Researcher: The binder covers a mostly helical surface on a Mammaliicoccus helix-turn-helix transcriptional regulator, spanning the first helix, the last helix and the tail.

The target sequence is: MEIYKYICYELRLIRKDKKLTLADVSNDVDISVPYLGTIERGDKKTTGLMVVLNLAKYYDVDFKDLVRNAELRMEIEKTLEE

The starting antibody Fv is: VH: QVQLQESGPGLVKPSETLSLTCTVSGGSITSKRASWGWIRQPPGKGLEWIGSIFQDEFPNYNPSLKSRVTISVDTSKNQFSLKMNSMTAADTAVYYCAREKPLKEDPETLLLSLHIDYWGQGTLVTVSS VL: QSALTQPPSVSGAPGQRVAISCTGSSASIGLSSLFHWYQQLPRTAPKLLIYGNNKRPSGVPDRFSGSQSGTSASLVITGLQPEDEADYFCQSFDNLNLALVFGTGTKVTVL

Predicted structure:
């Protein structure tokens, strides 16, 4: 299930857009810096959906918008394939 | 070579819907190697991206225009289309259709870019009573 | 908003070198570092001139070159010729909105 990686990457872009460090967010949502980094990379070993939803809420973004952007990024990447 | 040609009315009344069609020749609208977009240019001004459609079914739009824009594909005619509702004088522009190609910035990130390798000739759309 | 800023105009005599800058603003989070350039001759559609910072499509003379550093890009024209008098637009991609972003445009005048 590759869409999870893309959803997590959208969260990384939102954090950077808000000018927040990993430490800023980690402190506010009570998770470790390395764990947040692992989430943003979409590591399937992390237990994840509730944390992803909590981050979306923290950033004040609609989870459906994350999914839409993830799907679009995946579709654009398919155009790269030869 | 791929060629793109816009067609549609050159004059639209205020509040009406603009409908433009781009006919693609020398290539297929269903190519998995390209996406298709619309760009406009008000007279004497710069370029503004309106929207694109990917894999003939995934549109994405300029946020400032999203509420009134629809892009669609007709694969049987090898065409894609733009509809823009609620036209005003500020929408007077040359409208271009385009073929877009992606590039990957870095294999270790998911960051992308798109560029336009073919432009249509453009069609002037004037919004006037 | 996250506009790519270009000088409004540059000029040079035939044979000279001109450079056009393209600068992303500090609000350009997610802006791709891959810049593309279009030439728009008077009363014509734009045409791809440079893509992926420095690649020339077939048919574009090697006197056109591009480069990138950080959120800025530059188009250089060496050996300036009268037919180079045109508008030039840089363009990149906003990864936050998955949107094409064009520069403000630069008019090149050949003296």
């Amino acid at each position: 299930m590759e869409i999870y990686k893309y959803i997590c990457y959208e969260l990384r872009l939102i954090r950077k857009d808000k000018k927040l460090t990993l430490a800023d967010v980690s402190n506010d949502v009570d998770i470790s810096v390395p764990y947040l980094g692992t989430i943003e990379r979409g590591d399937k070993k992390t237990t994840g959906l509730m944390v992803v939803l909590n981050l979306a809420k923290y950033y004040d973004v609609d989870f459906k918008d994350l999914v839409r952007n993830a799907e679009l990024r995946m579709e654009i990447e398919k155009t790269l394939e030869e | 070579q791929v060629q793109l040609q816009e067609s549609g009315p050159g004059l639209v009344k205020p509040s009406e819907t603009l409908s433009l069609t781009c006919t693609v020749s020398g290539g297929s609208i269903t190519s998995k190697r390209a996406s298709w977009g619309w760009i406009r240019q008000p007279p004497g001004k710069g370029l503004e991206w309106i929207g694109s459609i990917f894999q003939d079914e995934f549109p994405n739009y300029n946020p400032s225009l999203k509420s009134r824009v629809t892009i669609s594909v007709d694969t049987s005619k090898n065409q894609f289309s733009l509809k823009m509702n609620s036209m005003t004088a500020a929408d007077t522009a040359v409208y271009y259709c385009a073929r877009e190609k992606p590039l990957k910035e870095d294999p270790e990130t998911l960051l992308l870019s798109l560029h336009i390798d073919y432009w249509g000739q453009g069609t002037l759309v004037t919004v006037s009573s | 908003q996250s506009a790519l800023t270009q000088p409004p105009s540059v000029s040079g005599a035939p044979g000279q070198r001109v450079a056009i800058s393209c600068t992303g603003s500090s609000a350009s989070i997610g802006l791709s570092s891959l810049f593309h350039w279009y030439q728009q001759l008077p009363r014509t559609a734009p045409k791809l001139l440079i893509y992926g910072n420095n690649k020339r499509p077939s048919g574009v003379p090697d006197r056109f070159s591009g480069s990138q550093s950080g959120t800025s890009a530059s188009l250089v024209i060496t050996g300036l010729q009268p037919e180079d008098e045109a508008d030039y637009f840089c363009q990149s991609f906003d990864n936050l909105n998955l949107a094409l972003v064009f520069g403000t445009g630069t008019k090149v005048t050949v003296l």

Modeller: Every structure and change in binding here is computed, not measured. Numbering is sequential along each chain, and the contact partners we name belong to the target.

Researcher: Heavy-chain Lys104 salt-bridges Glu77 and touches Leu80, heavy-chain Leu114 grazes Ile76, and light-chain Ile29 meets Lys16 and Asp17. Does heavy-chain p.Lys104Ala + p.Leu114Asp + light-chain p.Ile29Leu undermine what the starting design does well?

Modeller: Yes, predicted binding falls sharply. No reliable pose emerges, so I can only suspect the deleted salt bridge and a charge placed beside nonpolar Ile76.

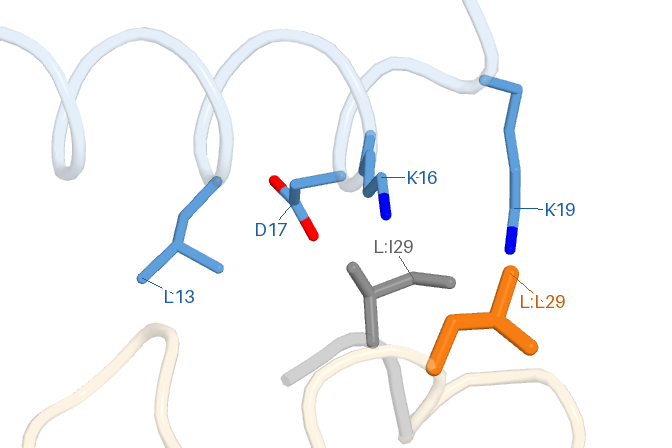
Light-chain p.Ile29Leu, overlaid on the earlier pose, near Lys16 and Asp17, with the old side chain gray, the new orange and target residues blue. Each close-up shows one of several predicted models, with close polar atoms joined by dashes; some don't hold up in repeat predictions, and the text doesn't count them.

Researcher: Heavy-chain Ala34 skims Thr79, and Pro102 rests against Thr79 and Leu80. Is heavy-chain p.Ala34Gln + p.Pro102Tyr a help, a hindrance or neither?

Modeller: Neither, by prediction. Gln34 finds no steady partner, and Tyr102 keeps Leu80 while trading Thr79 for Ile76, apparently an even exchange.

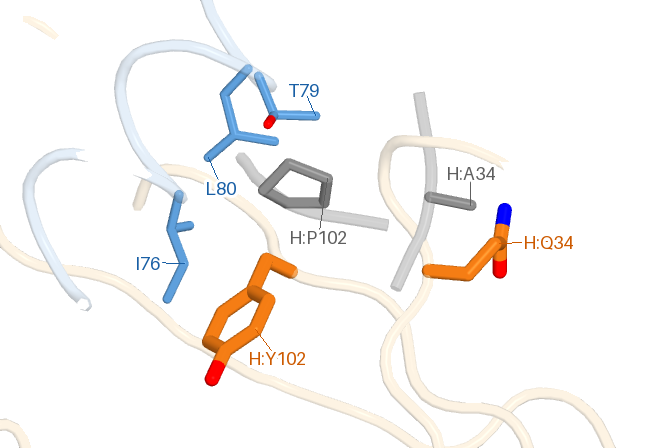
Heavy-chain p.Ala34Gln + p.Pro102Tyr near Ile76, Thr79 and Leu80.

Researcher: Heavy-chain Asp56 has no steady partner, and Leu103 brushes Leu80. Is the interaction likely to be reinforced by heavy-chain p.Asp56Ser + p.Leu103Met?

Modeller: Yes, likely reinforced, and this becomes the working design. Ser56 hydrogen-bonds to Glu75, while Met103 still only brushes Leu80. Replacing a negative charge with a hydroxyl near a glutamate plausibly helps, though neither mutation is isolated.

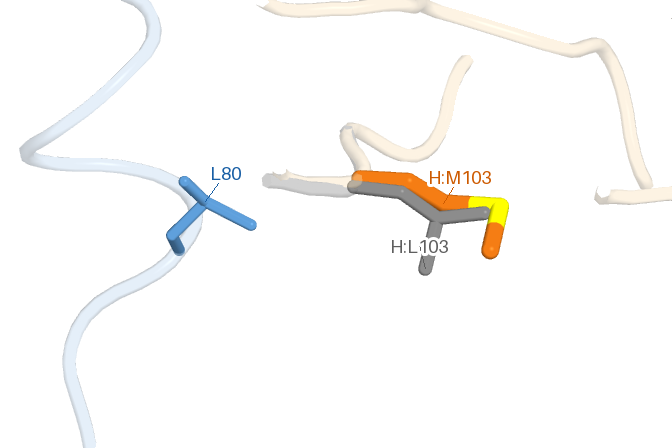
Heavy-chain p.Leu103Met beside Leu80.

Researcher: Heavy-chain Leu110 lies against Tyr6 and Tyr9, with backbone hydrogen bonds to Tyr9 and Arg73. Light-chain Phe93 touches Ile76. Predict the outcome of heavy-chain p.Leu110Asn + light-chain p.Phe93Tyr.

Modeller: Complex formation is predicted to be strongly disfavoured. Asn110 retains only Tyr9 packing, without the backbone bonds, and Tyr93 hardly reaches Ile76. Both add polarity where nonpolar contact probably matters.

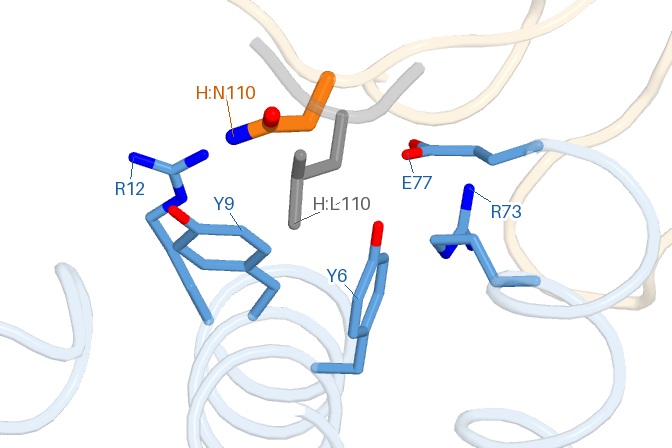
Heavy-chain p.Leu110Asn near Tyr6, Tyr9 and Arg73.

Researcher: Light-chain Asn95 hydrogen-bonds to Arg73. Leu96 meets Leu13, Ile14 and Asp17, its backbone bonding to Asn69. What's the verdict on light-chain p.Asn95Asp + p.Leu96Phe?

Modeller: Unfavourable: much weaker predicted binding. Asp95 gains a salt bridge with Arg73, but Phe96 loses the Asn69 bond and heavy-chain Leu110 loses its backbone bonds. Disturbing that network may cost more than the charge pair returns.

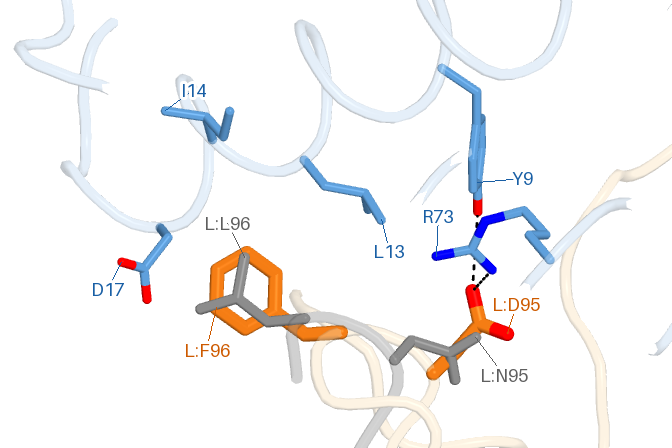
Light-chain p.Asn95Asp + p.Leu96Phe near Leu13, Ile14, Asp17 and Arg73.

Researcher: Heavy-chain Phe58 covers Glu71, Leu72 and Glu75, and light-chain Leu96 sits as before. Does heavy-chain p.Phe58Tyr + light-chain p.Leu96Phe undermine the working design?

Modeller: Yes, predicted binding is weaker. Tyr58 adds a hydrogen bond to Glu71, but Phe96 leaves Leu13, and heavy-chain Leu110 again loses its bond to Tyr9. Both Phe96 designs suffer, suggesting a ring fits poorly there.

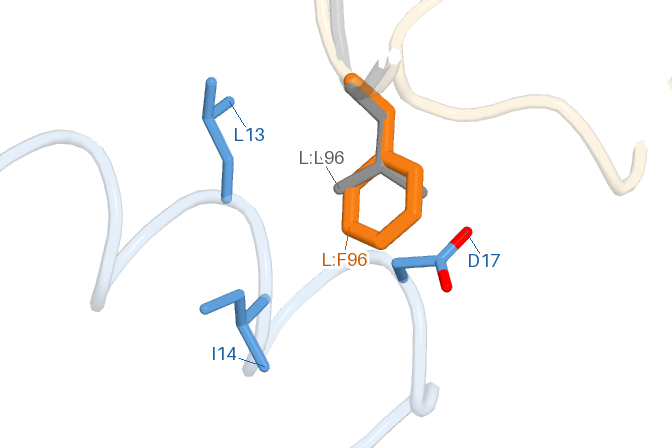
Light-chain p.Leu96Phe beside Leu13, Ile14 and Asp17.

Researcher: Heavy-chain Leu112 contacts Arg73, Ile76 and Glu77, and light-chain Leu98 contacts Asn69 and Leu72. Does heavy-chain p.Leu112Met + light-chain p.Leu98Phe help or hinder?

Modeller: A large predicted hindrance. Met112 drops Glu77, while Phe98 spreads onto Arg73 and Ile76. Heavy-chain contacts with Tyr9 and Thr79 slip, so the ring may be crowding its neighbours.

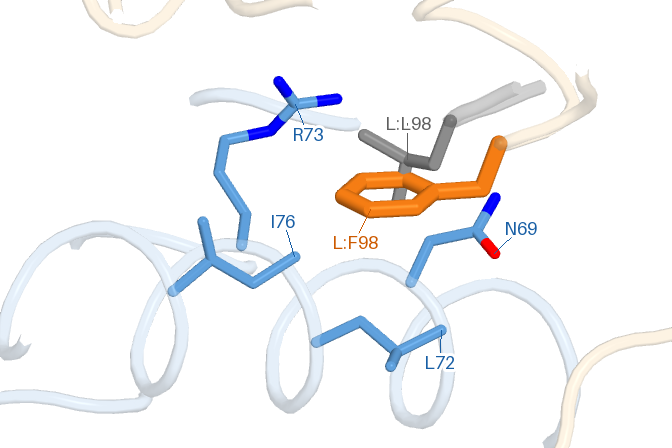
Light-chain p.Leu98Phe near Asn69, Leu72, Arg73 and Ile76.

Researcher: Heavy-chain Ser35 grazes Thr79, and light-chain Phe93 touches Ile76. Is heavy-chain p.Ser35Asp + light-chain p.Phe93Leu likely to reinforce the interaction?

Modeller: No, it is likely left as is. Asp35 hydrogen-bonds to Thr79, while Leu93 loses steady contact. Gain and loss may cancel.

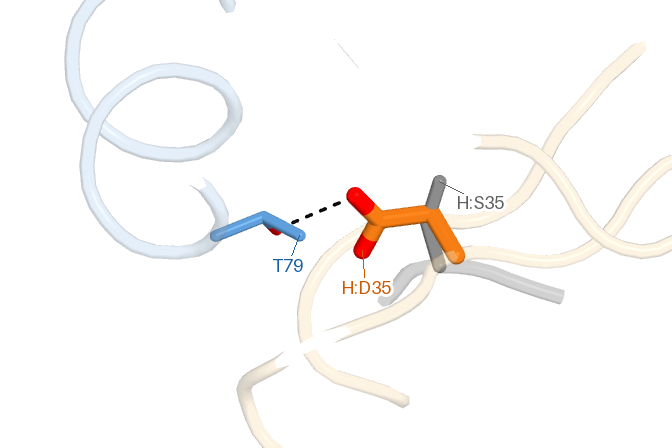
Heavy-chain p.Ser35Asp beside Thr79.

Researcher: Heavy-chain Arg33 bonds to Glu81's backbone and touches Glu82. Phe58 covers Glu71, Leu72 and Glu75, and Pro102 meets Thr79 and Leu80. What do you predict for heavy-chain p.Arg33Gly + p.Phe58Leu + p.Pro102Leu?

Modeller: Complex formation is predicted to be disfavoured. Gly33 makes a backbone bond with Thr79 instead, Leu58 exchanges Glu71 for Arg68, and Leu102 adds Ile76. Losing the aromatic face or proline's rigidity could matter, but the contacts don't settle it.

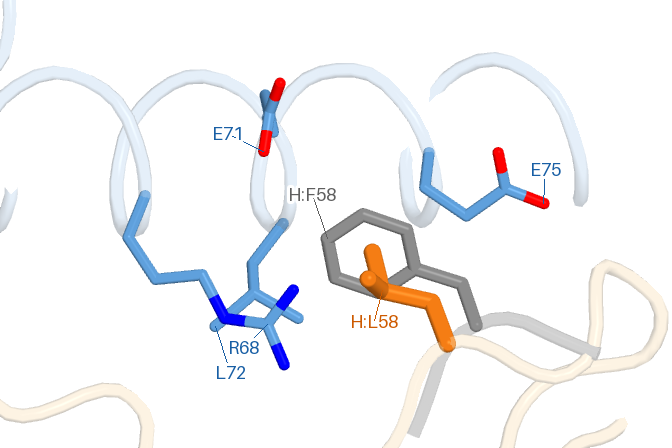
Heavy-chain p.Phe58Leu near Arg68, Glu71, Leu72 and Glu75.

Researcher: Heavy-chain Leu112 contacts Arg73, Ile76 and Glu77. Heavy-chain Ile116 and light-chain Gly30 have no steady partners. What's the verdict on heavy-chain p.Leu112Phe + p.Ile116Leu + light-chain p.Gly30Leu?

Modeller: Favourable: stronger predicted binding, so all three join the working design. Phe112 keeps the same partners, Leu30 reaches Leu13, and Leu116 makes no steady contact. Light-chain Ile29 loses Lys16. Burying more nonpolar surface on both helices is a plausible reason, though the credit can't be divided.

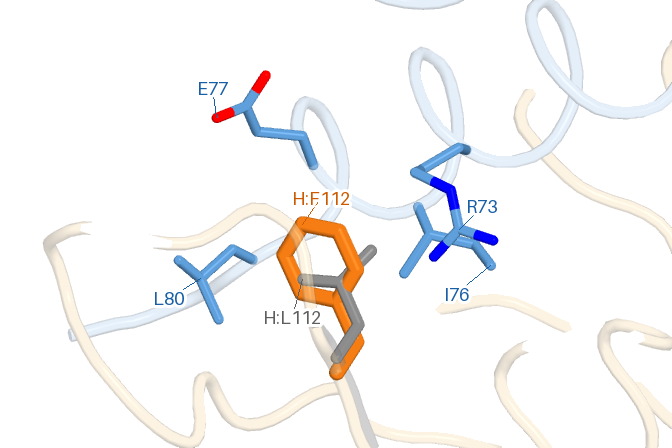
Heavy-chain p.Leu112Phe near Arg73, Ile76 and Glu77.

Researcher: Heavy-chain Leu110 still lies against Tyr6 and Tyr9, and light-chain Phe93 against Ile76. Does heavy-chain p.Leu110Tyr + light-chain p.Phe93Leu undermine this working design?

Modeller: Yes, severely, in the prediction. Tyr110 touches more of the target and hydrogen-bonds to Lys5, yet loses the backbone bond to Tyr9. Leu93 loses Ile76, and heavy-chain contacts along the last helix loosen. Since Leu93 was tolerated in another pairing, I suspect Tyr110's bulk.

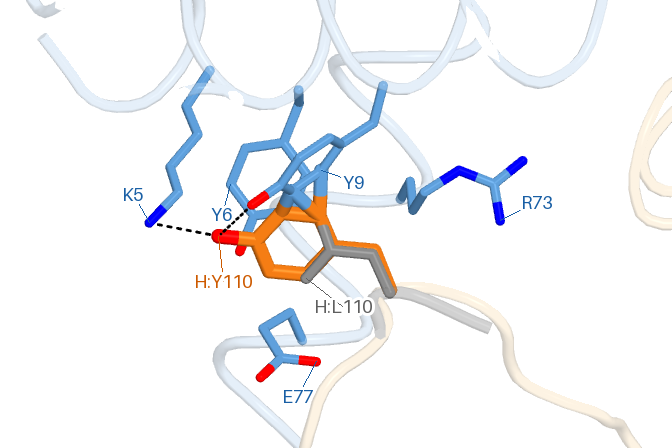
Heavy-chain p.Leu110Tyr near Lys5, Tyr6, Tyr9, Arg73 and Glu77.

Researcher: Heavy-chain Arg33 now rests on Glu81, and light-chain Ile29 on Asp17. Is heavy-chain p.Arg33Gly + light-chain p.Ile29Thr a help or a hindrance?

Modeller: Neither, really, as modelled. Gly33 and Thr29 only skim the target, while heavy-chain Lys32 picks up Glu82. These edge contacts seem dispensable.

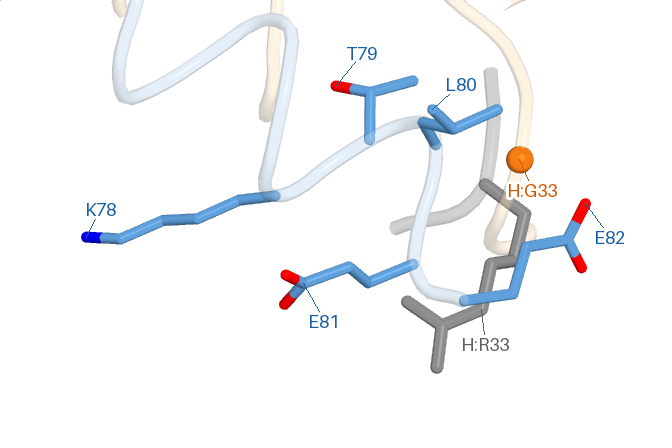
Heavy-chain p.Arg33Gly near Thr79, Glu81 and Glu82.

Researcher: Heavy-chain Phe112 covers Arg73, Ile76 and Glu77. Light-chain Leu96 meets Ile14, Asp17 and Asn69, and Leu98 meets Asn69 and Leu72. Would heavy-chain p.Phe112Arg + light-chain p.Leu96Asp + p.Leu98His reinforce the interaction?

Modeller: No, it is likely badly undermined. There is no trustworthy pose, but polar groups replace central hydrophobic ones, and Asp96 could repel the target's Asp17.

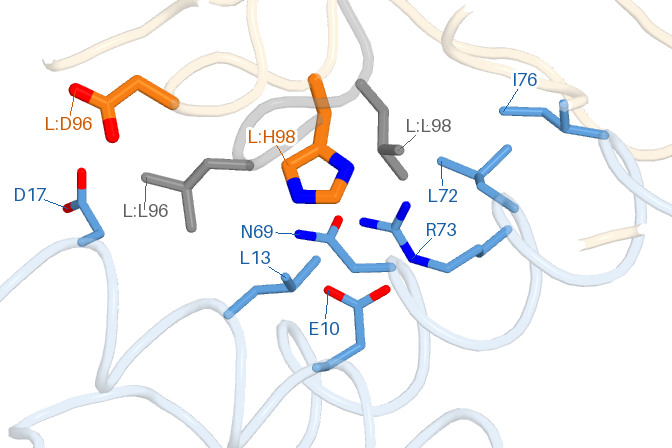
Light-chain p.Leu96Asp + p.Leu98His, overlaid on the earlier pose, near Leu13, Asp17, Asn69 and Leu72.

Researcher: Heavy-chain Lys32 grazes Lys78 and Thr79, with heavy-chain Phe112 and light-chain Leu96 placed as before. Predict the outcome of heavy-chain p.Lys32Arg + p.Phe112Trp + light-chain p.Leu96Tyr.

Modeller: Complex formation is predicted to be strongly disfavoured. Arg32 remains marginal, Trp112 trades Arg73 for Leu80, and Tyr96 loses the Asn69 backbone bond. The larger rings may overfill their sites.

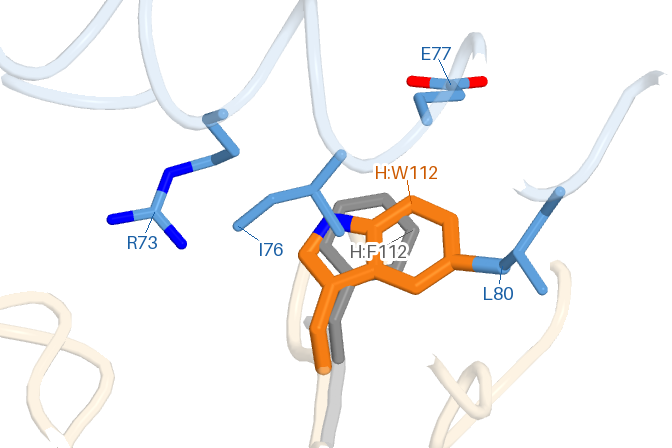
Heavy-chain p.Phe112Trp near Arg73, Ile76, Glu77 and Leu80.

Researcher: Heavy-chain Ala34 skims Thr79, and Leu110 holds Tyr6, Tyr9 and Arg73. What's the verdict on heavy-chain p.Ala34Gln + p.Leu110Trp?

Modeller: Unfavourable: far weaker predicted binding. Gln34 remains marginal. Trp110 adds Lys5 but loses the Tyr9 backbone bond, and other contacts with Leu13 and Ile76 disappear. Gln34 was tolerated earlier, so tryptophan's size is the likelier cause.

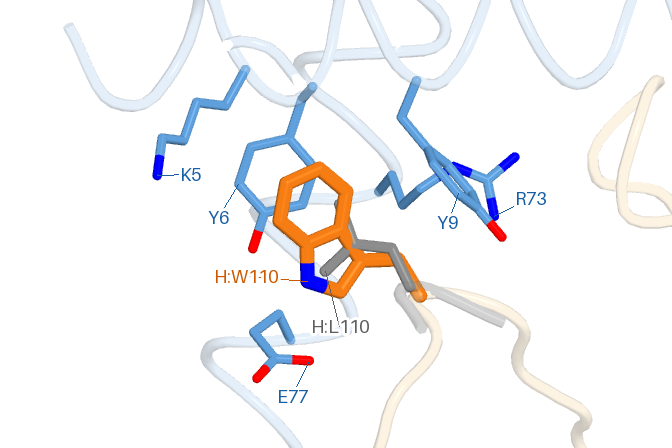
Heavy-chain p.Leu110Trp near Lys5, Tyr6, Tyr9 and Arg73.

Researcher: Heavy-chain Phe54 touches Glu75 and Ile76, Asn60 touches Leu72, and Pro102 meets Thr79 and Leu80. Does heavy-chain p.Phe54Tyr + p.Asn60Val + p.Pro102His undermine the working design?

Modeller: Yes, predicted binding drops steeply. Tyr54 trades Glu75 for Leu72, Val60 scarcely reaches the target, and His102 contacts only Ile76. The grip on the last helix and tail seems to loosen, with no single culprit.

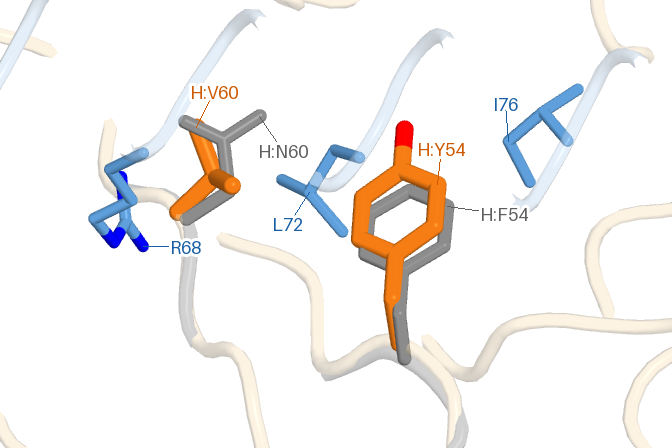
Heavy-chain p.Phe54Tyr + p.Asn60Val near Arg68, Leu72 and Ile76, with the old binder overlaid on the new pose.

Researcher: Heavy-chain Leu110 lies against Tyr6 and Tyr9, and Phe112 against Arg73, Ile76 and Glu77. Does heavy-chain p.Leu110Met + p.Phe112Gly help, hinder or neither?

Modeller: A major hindrance, by prediction. Met110 keeps the tyrosines and adds Lys5 and Arg73 packing, but loses its backbone bonds. Gly112 has no steady contact, probably leaving a gap over Ile76.

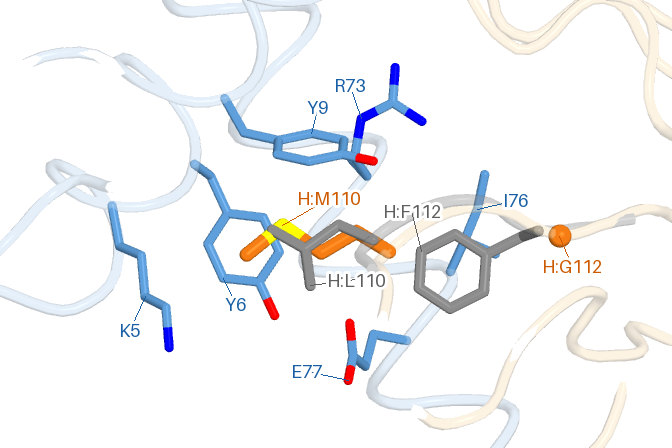
Heavy-chain p.Leu110Met + p.Phe112Gly near Tyr6, Tyr9, Arg73 and Ile76.

Researcher: Heavy-chain Arg33 rests on Glu81, Ser35 grazes Thr79, and Asn60 touches Leu72. Is heavy-chain p.Arg33Gly + p.Ser35Arg + p.Asn60Tyr likely to reinforce the interaction?

Modeller: No, likely undermined. Gly33 and Arg35 make only glancing contact, Tyr60 keeps Leu72, and heavy-chain Lys104 and Leu114 lose their packing. Gly33 was tolerated before, so added bulk at 35 or 60 is the likelier cause.

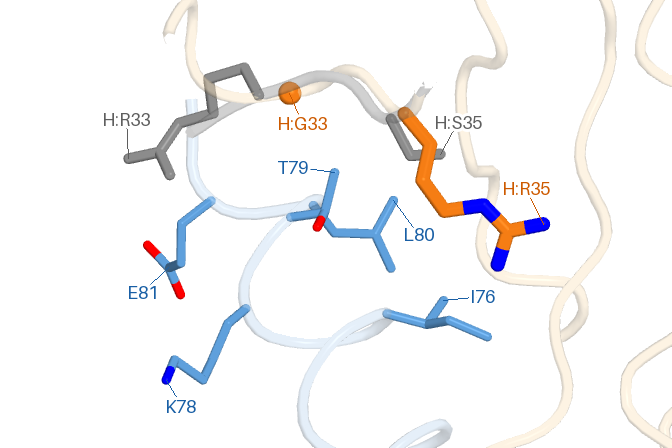
Heavy-chain p.Arg33Gly + p.Ser35Arg near Ile76, Thr79 and Glu81.

Researcher: Which design is best overall?

Modeller: The one carrying heavy-chain p.Asp56Ser + p.Leu103Met + p.Leu112Phe + p.Ile116Leu + light-chain p.Gly30Leu. It is predicted to bind far better than the start, with a confidently modelled interface, although heavy-chain Ser56's bond to Glu75 does not persist there.

Its sequence is: VH: QVQLQESGPGLVKPSETLSLTCTVSGGSITSKRASWGWIRQPPGKGLEWIGSIFQSEFPNYNPSLKSRVTISVDTSKNQFSLKMNSMTAADTAVYYCAREKPMKEDPETLLFSLHLDYWGQGTLVTVSS VL: QSALTQPPSVSGAPGQRVAISCTGSSASILLSSLFHWYQQLPRTAPKLLIYGNNKRPSGVPDRFSGSQSGTSASLVITGLQPEDEADYFCQSFDNLNLALVFGTGTKVTVL

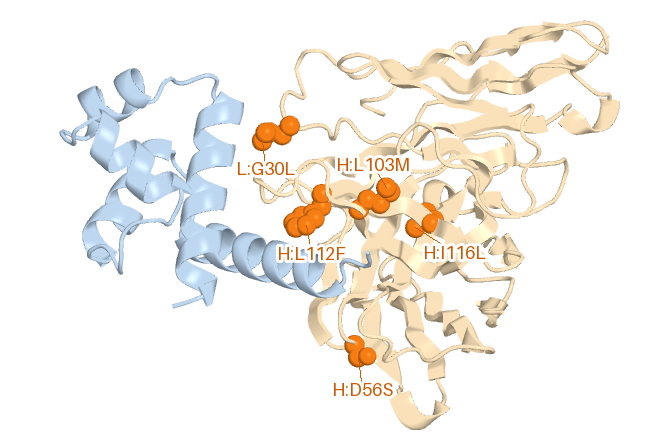
The final complex, with the target pale blue, the binder pale orange and side chains differing from the start as orange spheres.

Researcher: What does this target want from a binder?

Modeller: The predictions favour well-fitted hydrophobic side chains across both helices. On the first, that means heavy-chain Leu110 against Tyr6 and Tyr9, and light-chain Leu30 and Leu96 against Leu13 and Ile14. On the last, it means heavy-chain Phe112 and Phe54 over Ile76, and light-chain Leu98 against Leu72.

They also favour keeping the polar anchors: backbone bonds from heavy-chain Leu110 and light-chain Leu96, light-chain Asn95 on Arg73, and heavy-chain Lys104 on Glu77. An uncharged heavy-chain 56 appears to suit Glu75, while heavy-chain 33 and light-chain 29 look more forgiving.

The designs predicted to fare poorly, all with combined mutations, argue against charges in the hydrophobic centre, rings at heavy-chain 110 or light-chain 96 and 98, and tryptophan or glycine at heavy-chain 112. Extra contacts seem worth little when they dislodge existing ones.